A nanobody against a DUF4878 domain-containing protein

The surface that the nanobody covered on its target, a DUF4878 domain-containing protein from Prevotellaceae, was made of helices lying beside beta strands. It mixed tyrosines and other hydrophobic side chains with several glutamates.

Target sequence: MKNLLYLAIAFLVLSACSQASPEEEAAKAAQGYYARLLDNSPEDFLKGRVGADSLPEAYKAQLLKNYQQYMEEMVETHGGIREVRVSENTGYRDTTQNLTYVFLMLCFNDSTQEEVTVPMLNVSGEWKMK

Starting nanobody sequence: QVQLVESGGGLVQAGDSLTLSCAASGRTFSTLVMGWFRQHPGKEREFVASINLILDELYYADSVKGRFTISRDDVKNMVYLQMNSLKPEDTAVYYCAASESFRSPTRTYGYDYWGQGTQVTVSS

This is the structural model for those sequences.
Amino acid sequence: MKNLLYLAIAFLVLSACSQASPEEEAAKAAQGYYARLLDNSPEDFLKGRVGADSLPEAYKAQLLKNYQQYMEEMVETHGGIREVRVSENTGYRDTTQNLTYVFLMLCFNDSTQEEVTVPMLNVSGEWKMK
Amino acid sequence: QVQLVESGGGLVQAGDSLTLSCAASGRTFSTLVMGWFRQHPGKEREFVASINLILDELYYADSVKGRFTISRDDVKNMVYLQMNSLKPEDTAVYYCAASESFRSPTRTYGYDYWGQGTQVTVSS
């Protein structure tokens, strides 16, 4: 118990010592969730969404189907997403909605790229997609 | 069929804020890509912002990043465009658009359904 708590505290301290801002931490979390789509793990992408555990099973099934459609359409138009990077643009916080907006770069196999903005929430210390 | 109705346009002064609204009906709202385009006099429609309502993935034209925010209200089936720090060059007719496809979220040809447009005029 103390070792797990200490490791969790040490992990948080190490993240702060790396000088990552909350916006940078949120962007890395969003990048990690998008990597699940690229790795054919749409269920893990869904788990990155706020409130996913509370969604009805039929609605989750529809979301997973829509995520597959999204990836298929990216293949159709751009040859697929090759990688997702955190953009050089720094994210920002909207305190009125309690959202942190982060920027990801979708890098496509056709050598083009598109910056997307992803709204994020911090839920009990964990960054989730809205 | 998706029907779109814009509202909230008007005359404002440079530096002011304005919120545009787009009501969507006729299809399940949360499965659409919805966007805002604008048309300056004598010009083609240009992309402003869009939202993939499935992934909550937001797209912005470089000219509006940091000033405009697109958002959604699933209870009212509305998409909003909050426009802050308005400039005279933001003067245009603003159109709401919708698509059932994720293929071209920043291009006019990616959208099958269009609203009637609402005028935004920003005086100096």

Both chains are numbered sequentially, so the nanobody positions follow no antibody numbering scheme. All structures and binding outcomes here were computed, and none was measured. At each step, a script made substitutions in the binder's best sequence so far, called the parent sequence. At the outset, the binder's CDR2 loop lay across both helices and strands, while CDR3 met the helix bearing target E73.

1. The first step combined N to D at position 52, in CDR2, with R to K at position 103, in CDR3. Predicted binding was severely impaired. Binder N52 had only grazed target Y70, whereas R103 had packed against target E73 and T77, hydrogen-bonded to E73 through its backbone and formed a salt bridge with E76. The variant could not be placed reliably on the target. A new negative charge beside an aromatic ring may have been costly, but this step could not separate the two substitutions. Neither was kept.

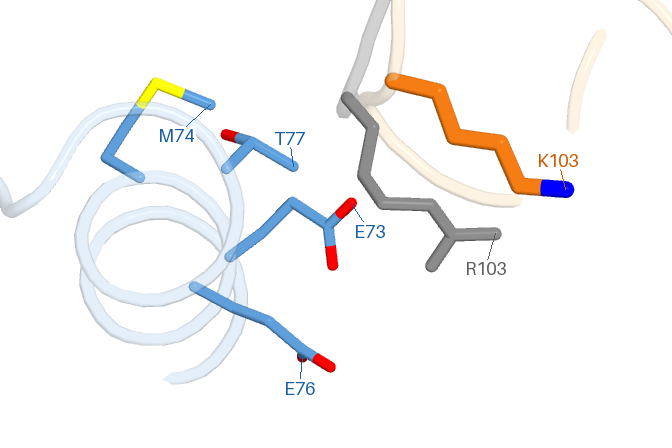
R to K at position 103 near target E73, M74, E76 and T77, with the old side chain gray, the new one orange and target residues blue. Throughout, dashed lines are the polar contacts of just the one model drawn; some don't hold up in repeat predictions, and the text doesn't count them.

2. Relative to the parent sequence, L to R at position 58, in CDR2, was predicted to bind far worse. Binder L58 had rested on target Y101, T117 and P119, with a backbone-to-backbone hydrogen bond to T117. With arginine, no dependable complex emerged. A long, charged side chain probably suited this largely nonpolar spot poorly and may have disturbed the backbone pairing, so leucine stayed.

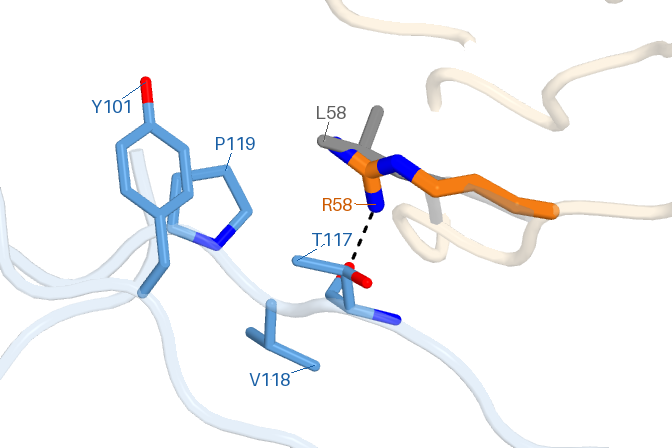
L to R at position 58, with target Y101, T117, V118 and P119.

3. Following T to P at position 108, in CDR3, the binder was expected to bind more weakly. Neither residue made a lasting contact with the target, so the contacts did not explain the loss. Proline restricts the backbone and might have altered the shape of the loop. The substitution was dropped.

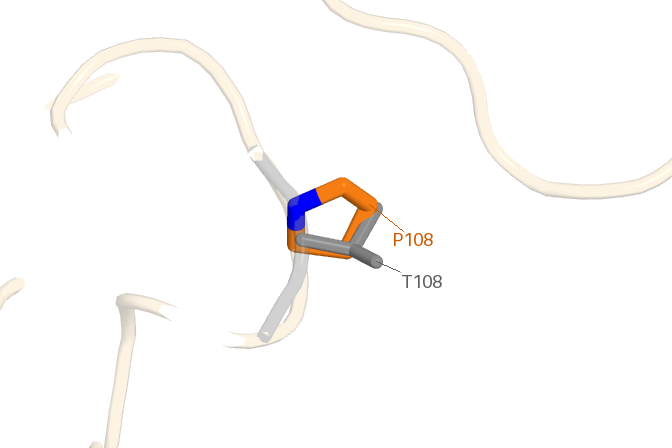
T to P at position 108, with no target residue near enough to be drawn.

4. With R to H at position 103 in place, modelled binding was much weaker than for the parent sequence. The histidine hydrogen-bonded to target E73, touched T77 and made a backbone hydrogen bond to H78, but the salt bridge with E76 was gone. Elsewhere, binder D56 gained a salt bridge with target R49, and binder P105 met target E114. These additions did not compensate, perhaps because a short, mostly neutral side chain matched the acidic patch less well than a long, positive one. Arginine was retained.

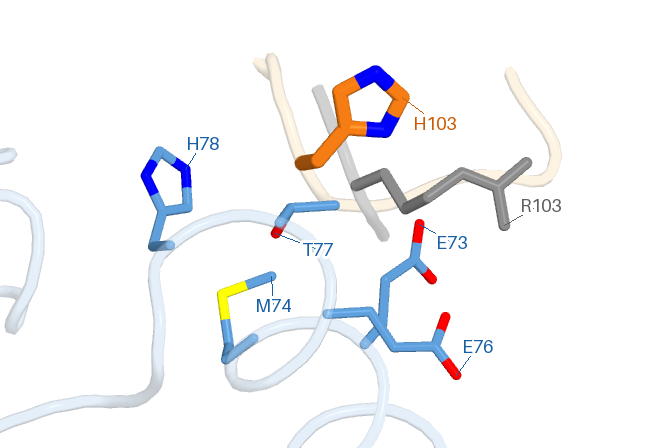
R to H at position 103, with target E73, M74, E76, T77 and H78.

5. L to Y at position 55, in CDR2, yielded a binder predicted to grip the target far less firmly. Binder L55 had nestled among the aromatic rings of target F45, Y67 and Y70. The tyrosine variant had no trustworthy bound arrangement, which suggested that this hollow could not accommodate a larger, rigid ring with a polar tip. The parent sequence stood.

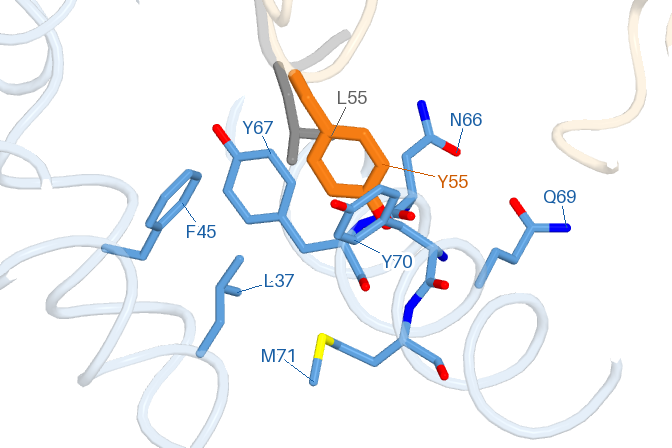
L to Y at position 55, with the variant laid onto the earlier design's pose beside target residues including L37, F45, Y67 and Y70.

6. The variant with F to L at position 102, in CDR3, was badly impaired in computed binding. Binder F102 had spread across target Q69, Y70 and E73. Leucine kept the backbone hydrogen bond to E73 but packed only on Y70, and the neighbouring binder R103 stopped packing on E73. A broad, flat ring seemed to cover this helical face better than a branched side chain, and phenylalanine was kept.

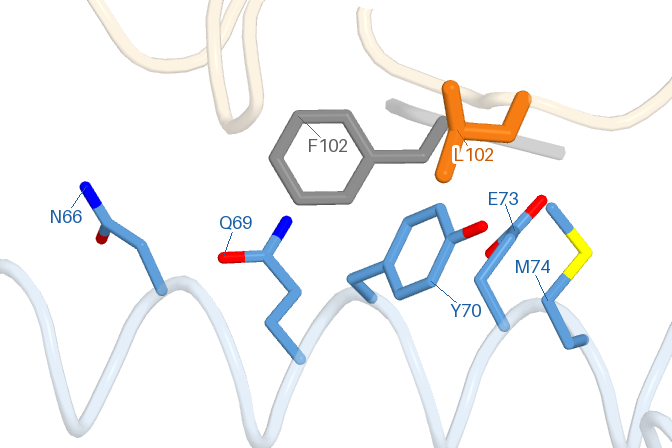
F to L at position 102, with target N66, Q69, Y70, E73 and M74.

7. Compared with the parent sequence, T to P at position 106, in CDR3, was predicted to bind far worse. Binder T106 had merely brushed target E114, yet the proline variant could not be docked with any certainty. So faint a contact hardly accounted for the result, and a constraint on the loop's backbone was the likelier cause. This proline was discarded too.

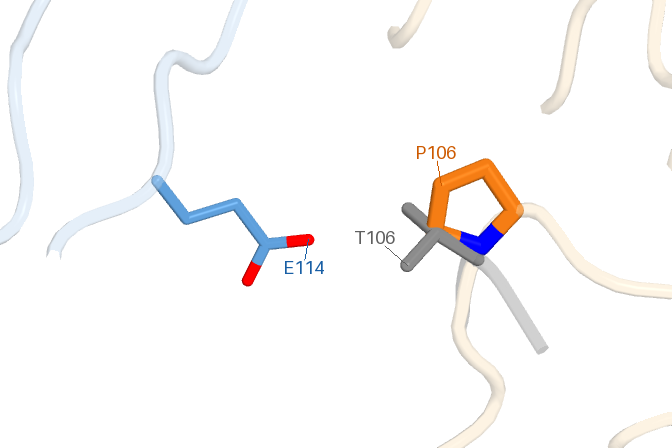
T to P at position 106, with target E114.

8. Following L to Q at position 32, in CDR1, and E to L at position 57, in CDR2, the binder was expected to bind more strongly. Binder L32 had made no steady contact, and Q32 only just reached target Q69. Binder E57 had packed on and hydrogen-bonded to target Y34 and Y70, whereas L57 packed on Y34 and V116. In CDR3, F102 lost its packing on target Q69, and R103 its packing on target E73. Removing a charge from hydrophobic surroundings may have outweighed the lost hydrogen bonds, although neither substitution could be credited alone. Both entered the parent sequence.

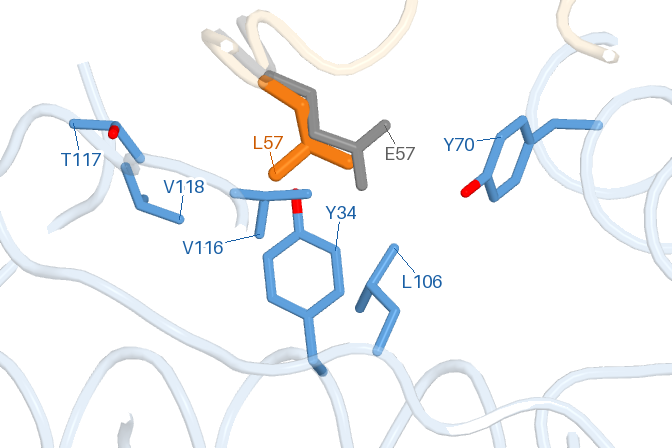
E to L at position 57, with target Y34, Y70, L106, V116, T117 and V118.

9. With I to A at position 54, in CDR2, predicted binding was stronger than for the parent sequence. Binder I54 had touched target N66 and Y67, and alanine touched only Y67. However, binder F29 now reached target Y59 and Q62, and binder Q32 hydrogen-bonded to target Q69. Trimming the side chain may have let the binder settle more comfortably against the helix. Alanine was carried forward.

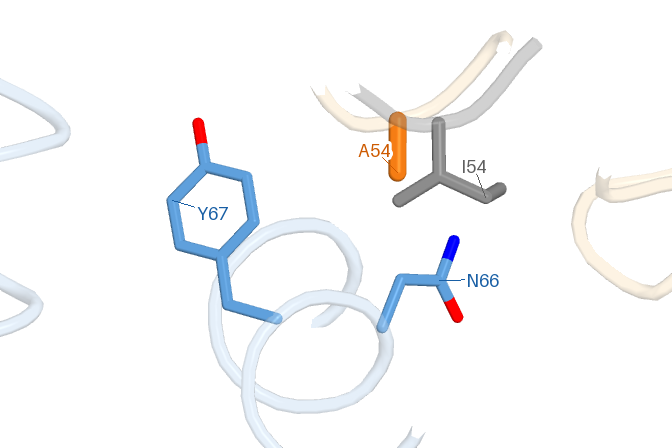
I to A at position 54, with target N66 and Y67.

10. S to K at position 101 and R to K at position 103, both in CDR3, yielded a binder modelled to grip about as firmly as the parent sequence. Binder K101 packed on target E73, where serine had made a hydrogen bond. Binder K103 kept the contact with target T77 and made a backbone hydrogen bond to E73, but lacked arginine's salt bridges with E73 and E76. Binder F102 also reached target N66. Positive charge near the patch may have mattered more than any particular salt bridge. That lysine was tolerated here cast suspicion on D52 in step 1, though the backgrounds differed. The pair was not adopted.

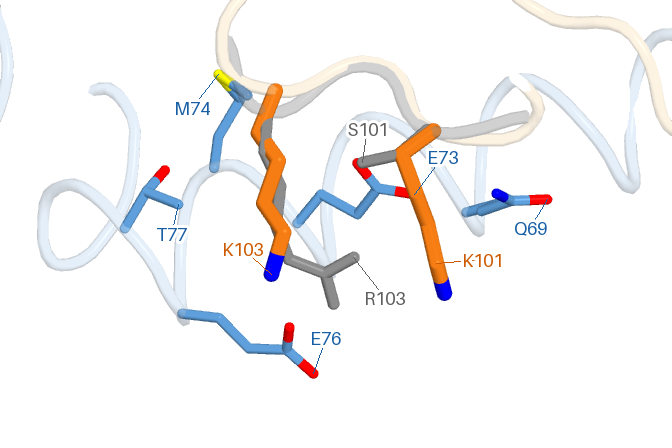
S to K at position 101 and R to K at position 103, with target Q69, E73, M74, E76 and T77.

11. Predicted binding was improved in the variant with N to L at position 52. Where asparagine had grazed target Y70, leucine packed against it. Binder A54 shifted from target Y67 to N66, binder Y59 gained packing on target E114, and binder F29 let go of target Y59 and Q62. A nonpolar side chain probably made a better partner for the tyrosine ring, consistent with the poor showing of the aspartate-containing variant in step 1. Leucine joined the parent sequence.

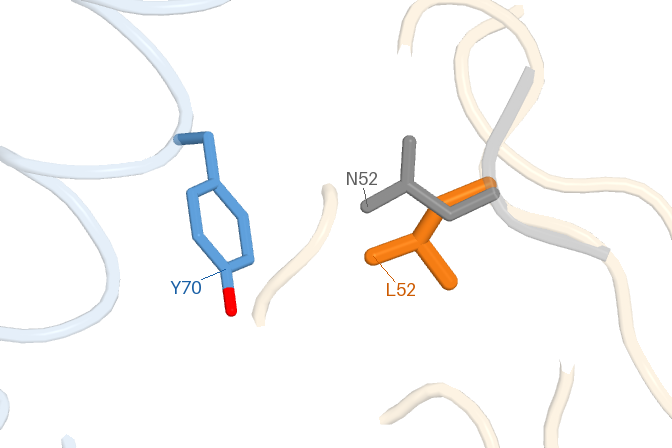
N to L at position 52, with target Y70.

12. Relative to the parent sequence, Q to Y at position 32 was expected to bind about the same. Binder Q32 had hydrogen-bonded to target N66 and Q69, and tyrosine packed on both instead. Binder F29 regained target Y59 and Q62 and made a backbone hydrogen bond to N66, while binder E100 lost its backbone hydrogen bond to target Q69. The gains and losses apparently balanced, and glutamine remained.

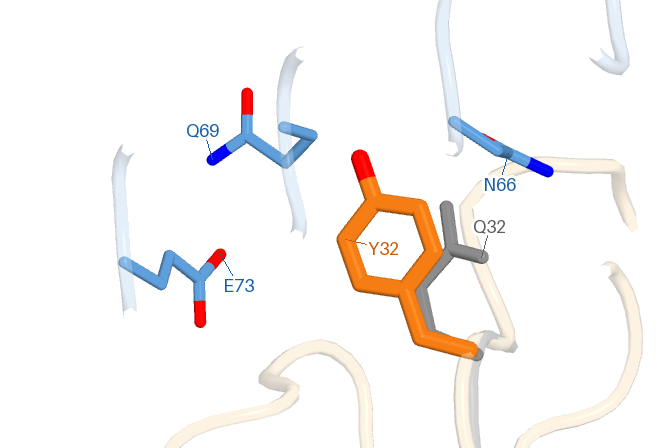
Q to Y at position 32, with target N66, Q69 and E73.

13. After L to Y at position 57 and F to R at position 102, the binder was predicted to bind much more weakly. Binder L57 had lain against target Y34 and V116, and binder F102 against target Q69 and Y70. No credible complex was obtained for the variant. Tyrosine may have crowded the first site, or arginine may have been a poor replacement for the ring at the second. The blame could not be divided, and both were rejected.

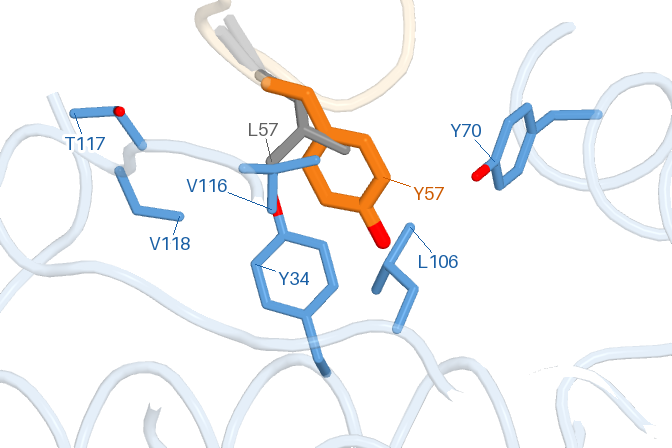
L to Y at position 57, with target Y34, Y70, L106, V116, T117 and V118.

14. With Y to W at position 59, in CDR2, computed binding was weaker than for the parent sequence. Tryptophan kept the hydrogen bond to target E114 and the packing on V116, but no longer packed on E114. Binder F102 gained contact with target E73, while binder Q32 and E100 lost contacts with the helix bearing target N66 and Q69. The bulkier ring may have nudged the whole binder, so tyrosine stayed.

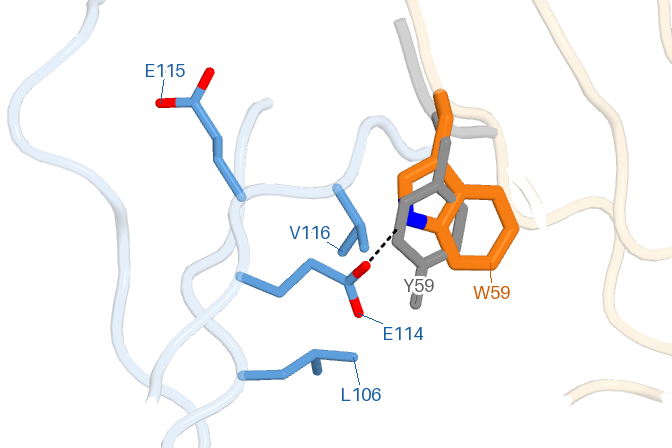
Y to W at position 59, with target L106, E114, E115 and V116.

15. D to N at position 56, in CDR2, gave a binder expected to hold the target about as firmly as before. Binder D56 had packed on target K130, and asparagine hydrogen-bonded to that residue's backbone. A close approach of like charges, binder R72 and target R49, also disappeared without evident benefit. The negative charge at position 56 seemed dispensable, but the parent sequence was left unchanged.

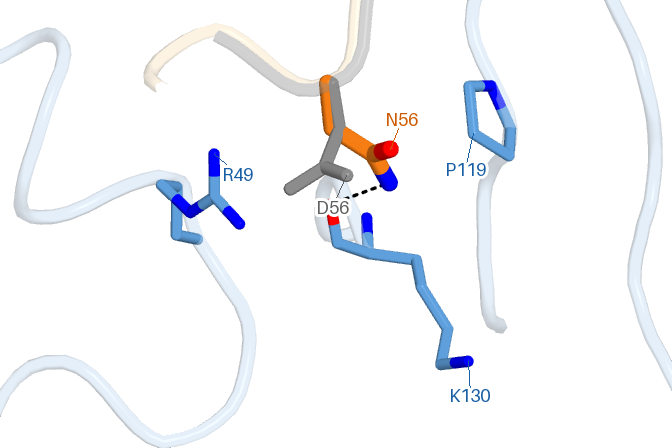
D to N at position 56, with target R49, P119 and K130.

16. The variant with D to Q at position 56 and E to I at position 100, in CDR3, was essentially unchanged in predicted binding. Binder Q56 kept the packing on target K130 and hydrogen-bonded to R49, as did the backbone of binder A54. Binder R72 no longer sat close to target R49, but the contacts of binder Q32 with target N66 and binder L55 with target Y34 were lost. Binder I100 preserved the hydrogen bond to target Q69, which came from the backbone and so needed no particular side chain. Neither substitution was kept.

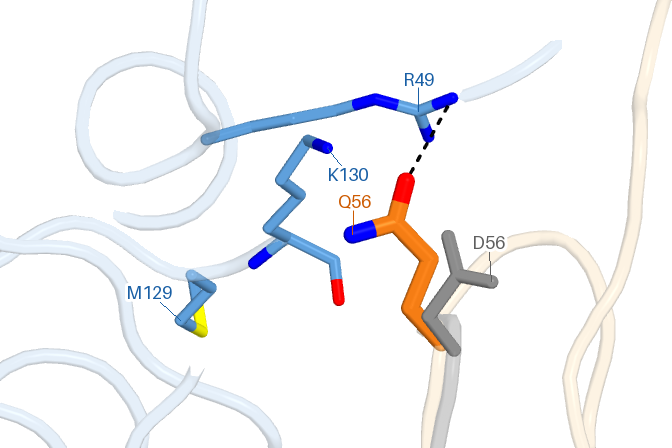
D to Q at position 56, with target R49, M129 and K130.

17. Relative to the parent sequence, T to I at position 106 was modelled to bind about equally well. Neither residue touched the target consistently, although binder Q32 lost its hydrogen bond to target N66. This tolerance suggested that the trouble in step 7 had come from proline itself rather than from losing threonine. The substitution was not taken up.

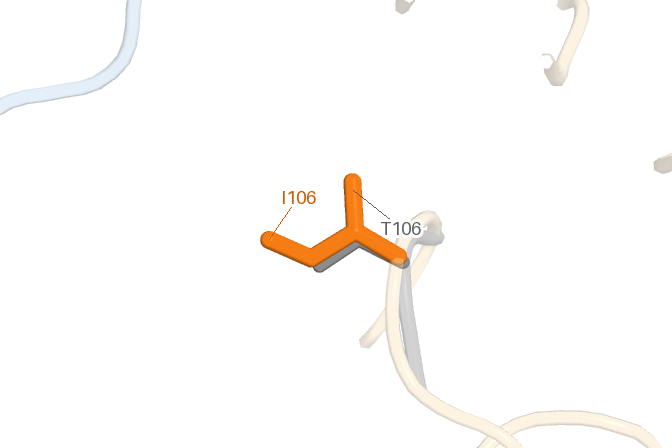
T to I at position 106, with no target residue near enough to be drawn.

The best design overall came from step 11 and carried L to Q at position 32, N to L at position 52, I to A at position 54 and E to L at position 57. It was predicted to bind far better than the starting nanobody, through a confidently modelled interface.

Final nanobody sequence: QVQLVESGGGLVQAGDSLTLSCAASGRTFSTQVMGWFRQHPGKEREFVASILLALDLLYYADSVKGRFTISRDDVKNMVYLQMNSLKPEDTAVYYCAASESFRSPTRTYGYDYWGQGTQVTVSS

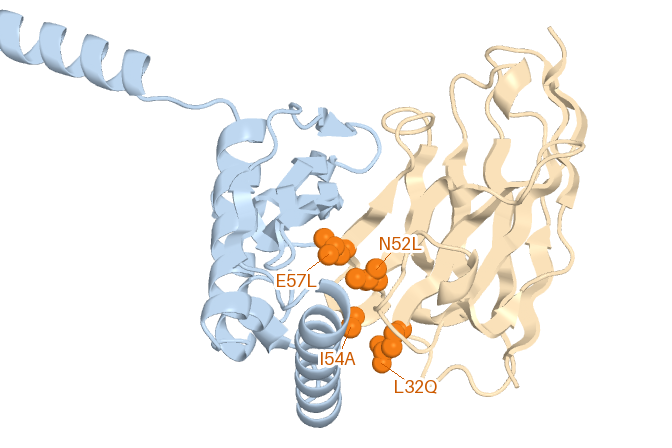
The whole final complex, with the target pale blue, the binder pale orange and the side chains that differ from the start shown as orange spheres.

For this target, the predictions favored a compact, hydrophobic CDR2. Leucines at binder positions 52, 55 and 57 covered target Y34, F45, Y67, Y70 and V116, although L57 was introduced only as part of a pair. Position 54 did better small, L58 lay along the strand at target T117, and tyrosine was preferred to tryptophan at position 59. From the framework, binder Y60 packed on target T117 and binder K65 formed a salt bridge with target E115, but neither was varied. In CDR3, the predictions favored an aromatic ring at position 102 and a long, positive side chain at position 103, near target E73 and E76. Binder positions 32, 56, 100 and 101 appeared more forgiving. The changes to avoid were charge or extra bulk in the hydrophobic CDR2 contacts, leucine at position 102, histidine at position 103, and proline at position 106 or 108.